A helical minibinder against V-type ATPase subunit F

The starting design is an 83-residue, three-helix minibinder that rests mainly its first and third helices against the target, subunit F of the V-type H+-transporting ATPase from Nitrososphaerota. Each effect on binding described here, like each structure, comes from computation rather than experiment.

Target sequence: MKILALGTRAFVSGFMLSGVNGVEVSNSSDALKQIQSLVTDKEIGLILISSDMAEPIYDEITDIRSQHPVPLIYQIPTPGSKTEEVDYRELIKKVLKM

Starting binder sequence: SKEAIKALEEALEFLDETEEELDKLVSGTLGEAEAELMSAIKSGASAEVIVKAEVYYNRALLRVTVREAKRDAKFMIRVLKNQ

On binder helix 1, Ala7, Leu8 and Ala11 gather around target Val70, while Phe14 covers the target's first three residues. Helix 2 meets target Tyr88. Helix 3 runs from target Gly14, Leu17 and Ser18 past Ile76 to Tyr74, which forms a hydrogen bond with binder Asp72. All mutations are in the binder, and each mutant is built on and compared with the template, the best design so far.

The first mutant combines Phe14→Tyr, over target Met1, Lys2 and Ile3, with Glu68→Gln, at a residue that lies against target Tyr74 and shares a backbone hydrogen bond with it. It ranks far lower and is set aside. The tyrosine adds a hydrogen bond to the target Ile3 backbone, but the bond to Tyr74 disappears and binder Ala11 leaves target Val70. The new bond may not repay the cost of removing water from the hydroxyl, although the two mutations are not separated here.

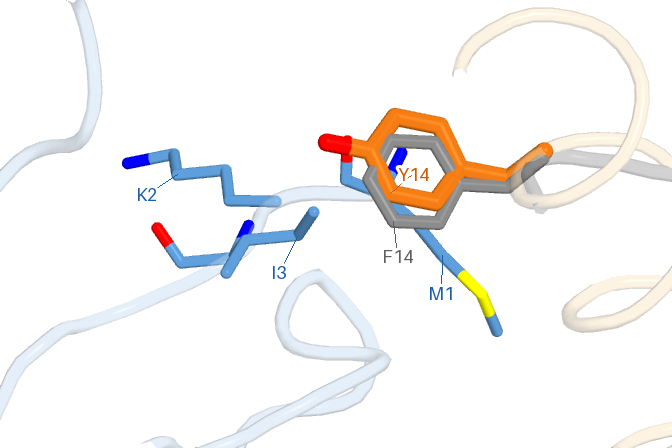
Phe14→Tyr beside target Met1, Lys2 and Ile3, with the old side chain gray, the new one orange and target residues blue. Here and below, any dashes link polar atoms that lie close in one sampled model; a bond that most other predictions lack is treated as absent in the text.

Phe14→Met changes the same ring and comes with Ala73→Leu, at a position that grazes target Leu72. Predicted affinity decreases, so neither is kept. Methionine retains the ring's partners and adds target Gly45, and the leucine settles against Leu72, but binder Ala11 loses target Met1 and Val70. A flexible chain may support this part of the interface less well than a flat ring.

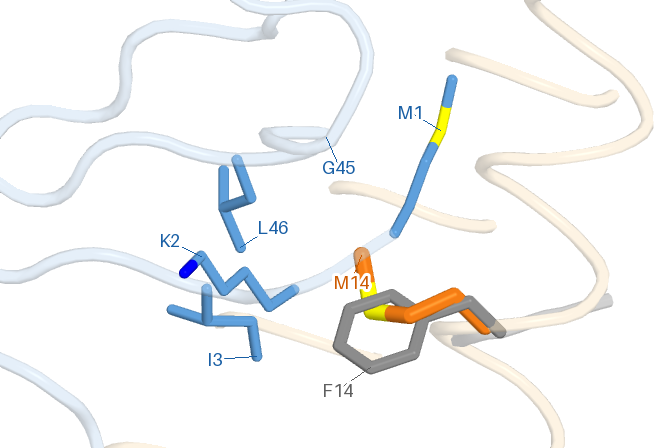
Phe14→Met with target Met1, Lys2, Ile3, Gly45 and Leu46.

Val66→Phe and Met76→Ile alter two marginal contacts, the former with target Ile3 and Leu46, the latter with target Pro69 and Leu72. The pair is predicted to be strongly deleterious and is dropped. The mutant cannot be placed reliably on the target, so there are no new contacts to interpret. Crowding by the added ring is one conjecture.

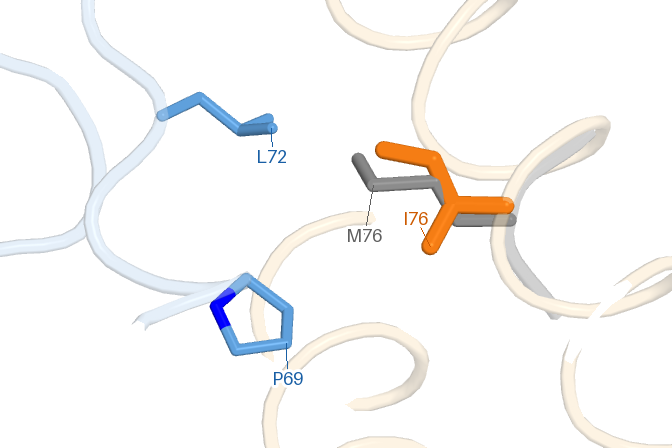
Met76→Ile overlaid on the template's pose, near target Pro69 and Leu72.

Ala11→Leu enlarges a side chain lying against target Met1 and Val70, and is joined by Glu68→Gln beside target Tyr74. This mutant ranks far higher and becomes the template. The leucine spans target Met1, Gly45 and Leu72, while the glutamine stays against Tyr74 without the hydrogen bond. Elsewhere, binder Glu34 gains a hydrogen bond to the target Gly80 backbone, and binder Asn58 and Asp72 reach target Phe15 and Tyr88, respectively. Leucine probably fills hydrophobic space that alanine leaves open. Since Glu68→Gln also appears in the first mutant, the leucine is the likelier source of the gain, though it is not tested alone.

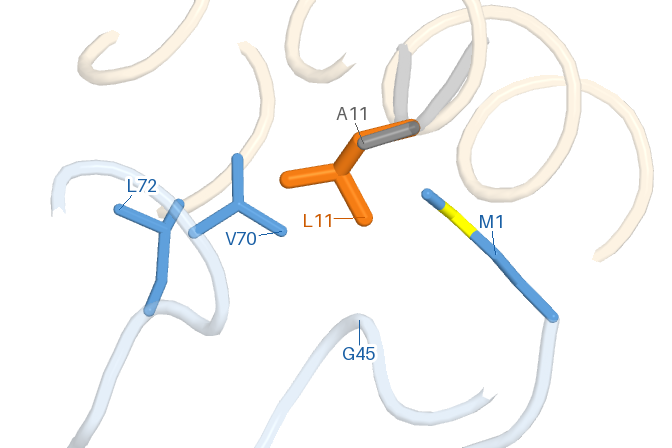
Ala11→Leu among target Met1, Gly45, Val70 and Leu72.

Leu37→Ala shortens a residue resting on target Pro79, and Glu54→Phe replaces one that now only skims target Ala10 and Gly14. The combination is predicted to be neutral, and the template stands. The phenylalanine meets target Gly14 and Ile92, while binder positions 37 and 38 both let go of target Pro79. Gain and loss may cancel.

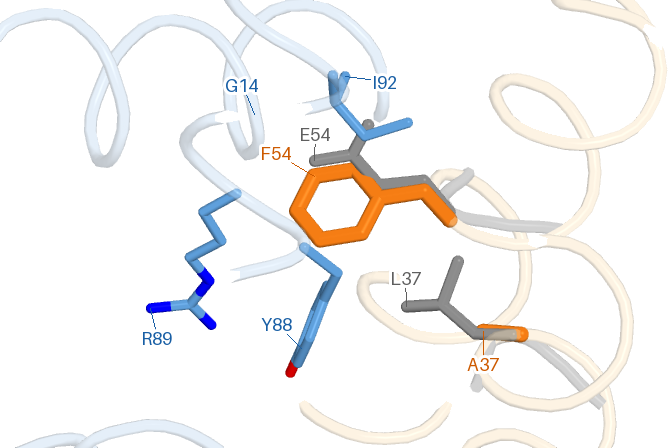
Glu54→Phe and Leu37→Ala, with target Gly14, Tyr88, Arg89 and Ile92.

Arg59→Trp, at a residue just within reach of target Ser18, is paired with Leu61→Val, over target Ile76. Predicted affinity increases, and both mutations enter the template. The tryptophan lies against Ser18 and hydrogen-bonds to its backbone, and the valine preserves the Ile76 contact. Binder Asn58 gains a hydrogen bond to target Ser18 as binder Val55 loses one. An indole offers both a broad surface and a hydrogen-bond donor, which plausibly suits the end of this target helix, but the valine may also contribute.

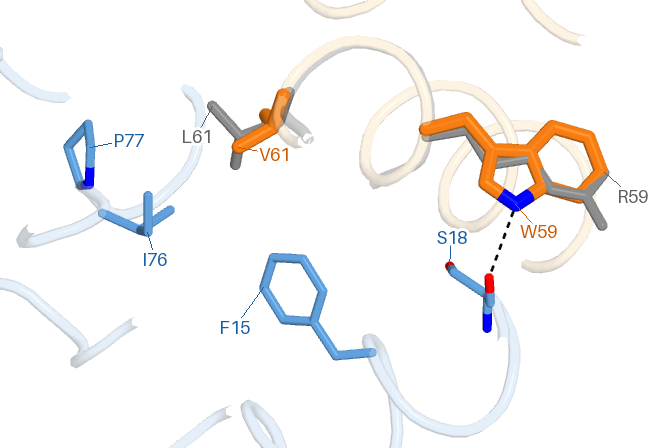
Arg59→Trp and Leu61→Val, with target Phe15, Ser18, Ile76 and Pro77.

Thr18→Asp and Ala73→Glu change residues that brush target Ile3 and Leu72, respectively. The mutant comes out far behind in the prediction and is discarded. Neither acid makes closer contact, and binder Ala7 and Met76 lose target Val70 and Pro69, while the bond from binder Asn58 to target Ser18 breaks. Unpaired charges are probably costly beside these hydrophobic side chains.

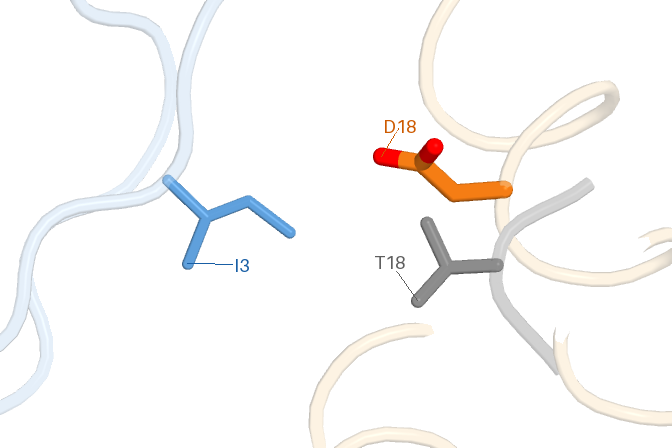
Thr18→Asp near target Ile3.

Leu11→Arg replaces the leucine among target Met1, Gly45 and Leu72, and Phe75→Tyr modifies a ring touching target Ile92. Together they rank lower, leaving the template unchanged. Arginine keeps the leucine's partners, adds target Val70 and hydrogen-bonds to the target Ile44 backbone, whereas the tyrosine holds no lasting contact. Partial burial of a charge, the loss at Ile92, or both may outweigh the additions.

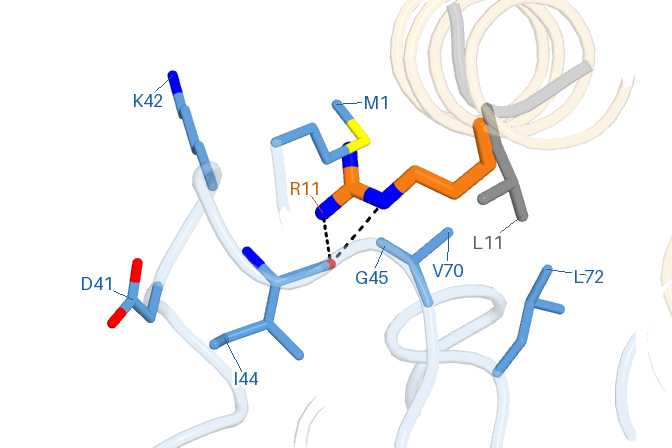
Leu11→Arg with target Met1, Ile44, Gly45, Val70, Leu72 and neighbouring residues.

Phe14→Leu, over the target's first three residues, is tried with Tyr57→Phe, against target Pro79. The pair is predicted to be deleterious and is not retained. The Pro79 contact survives, but the leucine covers only target Met1 and Lys2. Its failure to reach Ile3 is a likely cause.

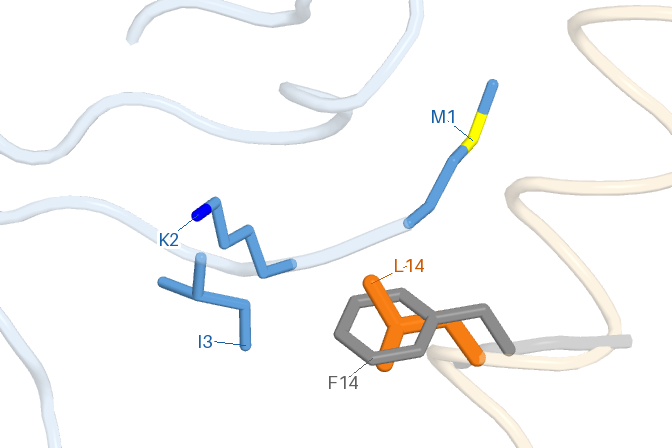
Phe14→Leu beside target Met1, Lys2 and Ile3.

Val55→Phe enlarges the residue on target Leu17, and Ala73→Leu again extends the one near target Leu72. Predicted affinity decreases sharply, and both are dropped. The leucine reaches Leu72, but the ring leaves Leu17 for target Gly14 and Met16. Binder Ala7, Leu8 and Leu37 lose contacts too, suggesting that the added bulk shifts the binder as a whole.

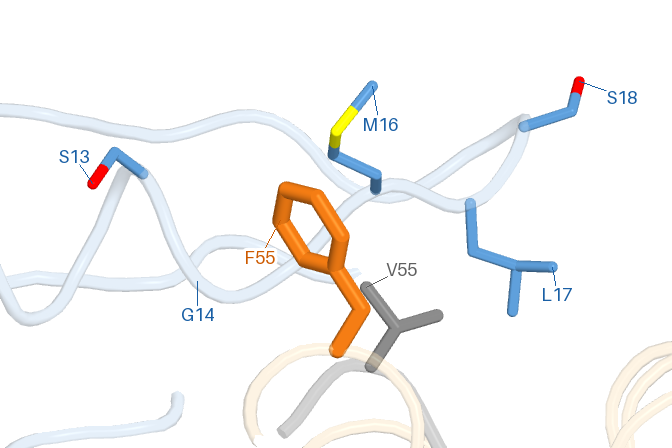
Val55→Phe with target Ser13, Gly14, Met16, Leu17 and Ser18.

Val55→Ile, also on target Leu17, accompanies Phe75→Val, at target Ile92. This mutant ranks about level with the template, which is retained. Isoleucine keeps the Leu17 contact, perhaps because it branches as valine does. Binder position 75 disengages from the target, so its ring appears to contribute little, unless the isoleucine compensates.

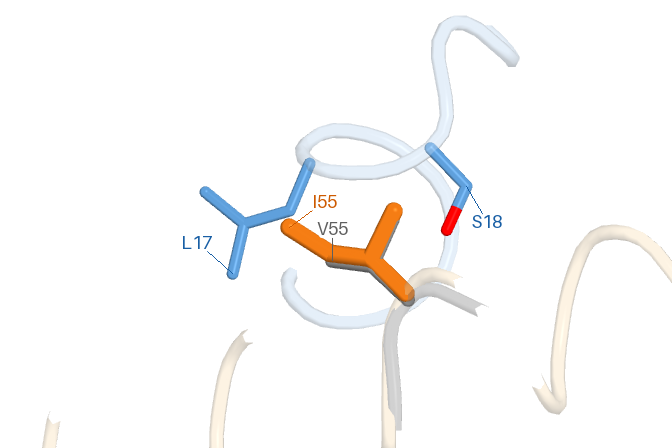
Val55→Ile next to target Leu17 and Ser18.

Asn58→Thr changes a residue that touches target Phe15 and hydrogen-bonds to Ser18 and the Gly14 backbone, while Val79→Trp changes one resting on target Leu96. Predicted affinity is essentially unchanged, and neither is adopted. Threonine sits against Phe15 and Ser18 without those bonds, and the tryptophan finds no stable partner. A restored backbone hydrogen bond between binder Val55 and target Ser18 may offset the losses.

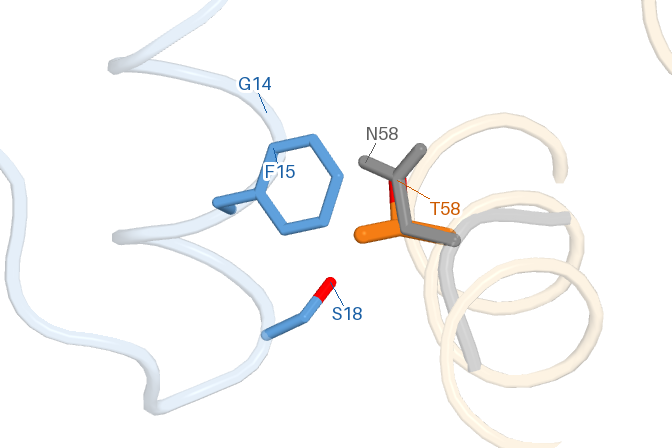
Asn58→Thr with target Gly14, Phe15 and Ser18.

Asn58→Arg replaces the same asparagine, together with Val66→Tyr at the fringe of target Ile3. The mutant comes out behind in the prediction and is not carried forward. Arginine hydrogen-bonds to the target Phe11 backbone and lies along Gly14 and Phe15, and tyrosine reaches target Ile3 and Leu46. However, binder Leu8 loses target Pro69 and binder Phe14 loses target Lys2, as though the larger residues displace helix 1.

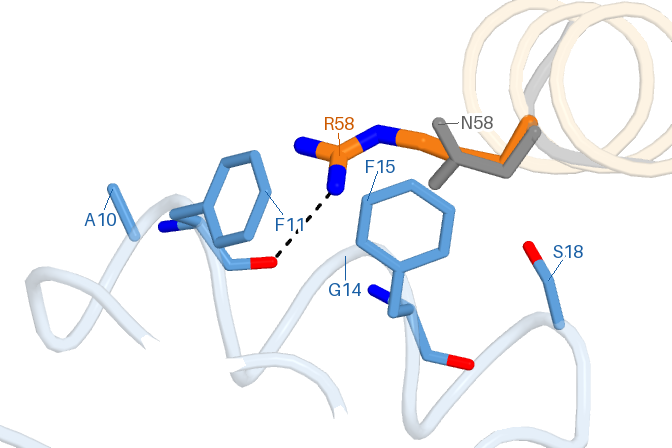
Asn58→Arg with target Ala10, Phe11, Gly14, Phe15 and Ser18.

Leu11→Ser, at the site formed by target Met1, Gly45 and Leu72, is combined with Phe75→Tyr, at target Ile92. It ranks far lower, and the template stays. Serine touches only Met1, and the tyrosine again has no steady partner. The Leu11→Arg mutant carries the same tyrosine and falls less far, which suggests that filling this site matters.

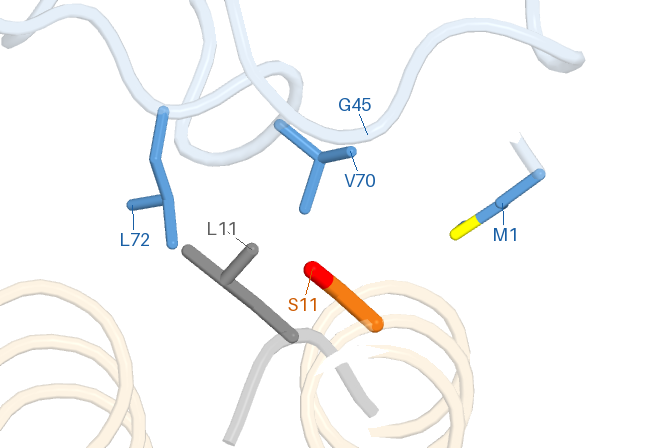
Leu11→Ser among target Met1, Gly45, Val70 and Leu72.

Lys2→Arg and Asp23→Asn affect residues of binder helix 1 that make no persistent contact with the target. They are predicted to be neutral and are not kept. The replacements also stay clear of the target, which presumably explains the result.

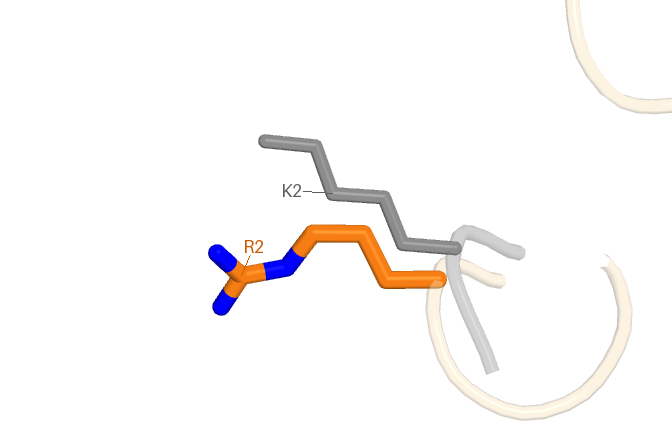
Binder Lys2→Arg, with no target residue near enough to be shown.

Leu11→Met, again facing target Met1, Gly45 and Leu72, is paired with Met38→Lys, on target Pro79. Predicted affinity decreases greatly, and the template is retained. Both new residues keep the same partners, and only the contact of binder Ala7 with target Val70 is lost, so the contacts hardly explain so large a fall. Methionine's flexibility or a charge beside the proline could contribute.

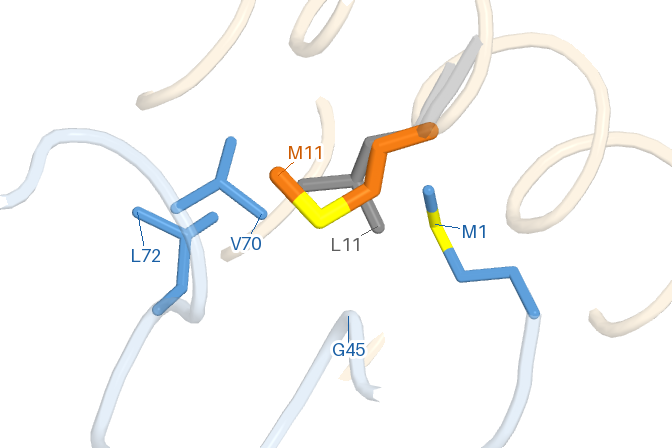
Leu11→Met among target Met1, Gly45, Val70 and Leu72.

The best design overall carries Ala11→Leu, Arg59→Trp, Leu61→Val and Glu68→Gln. It ranks far higher than the starting design, and its interface is predicted with confidence.

Final binder sequence: SKEAIKALEELLEFLDETEEELDKLVSGTLGEAEAELMSAIKSGASAEVIVKAEVYYNWAVLRVTVRQAKRDAKFMIRVLKNQ

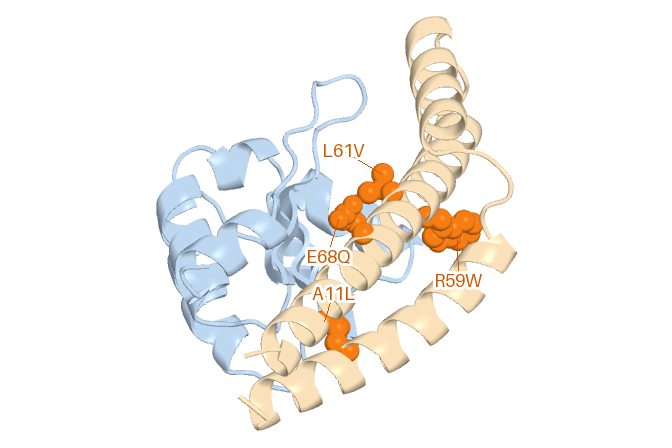
The final complex, with the target pale blue, the binder pale orange and side chains that differ from the start as orange spheres.

Against this target, the predictions favor a largely hydrophobic surface whose side chains are closely matched in size. On binder helix 1, they prefer leucine at position 11, fitted among target Met1, Gly45 and Leu72, and phenylalanine at 14, spanning target Met1 to Ile3. Every mutant replacing either ranks lower, although each carries a second mutation. Binder Ala7 and Leu8 extend this patch over target Pro69 and Val70, and loss of their contacts repeatedly accompanies weaker predicted binding.

On binder helix 3, the favored arrangement is valine or isoleucine at 55 against target Leu17, a compact polar residue at 58 near target Phe15, and the pair Trp59 and Val61 at target Ser18 and Ile76. Binder Thr65, Gln68, Ala69 and Asp72 surround target Tyr74, while helix 2 holds the target loop at Pro79 and Gly80. The predictions disfavor combinations that put charges beside hydrophobic target residues, aromatic bulk at binder positions 55 or 66, or a larger residue at 73. An extra contact or hydrogen bond is not enough by itself, and needs to be weighed against what the rest of the interface loses.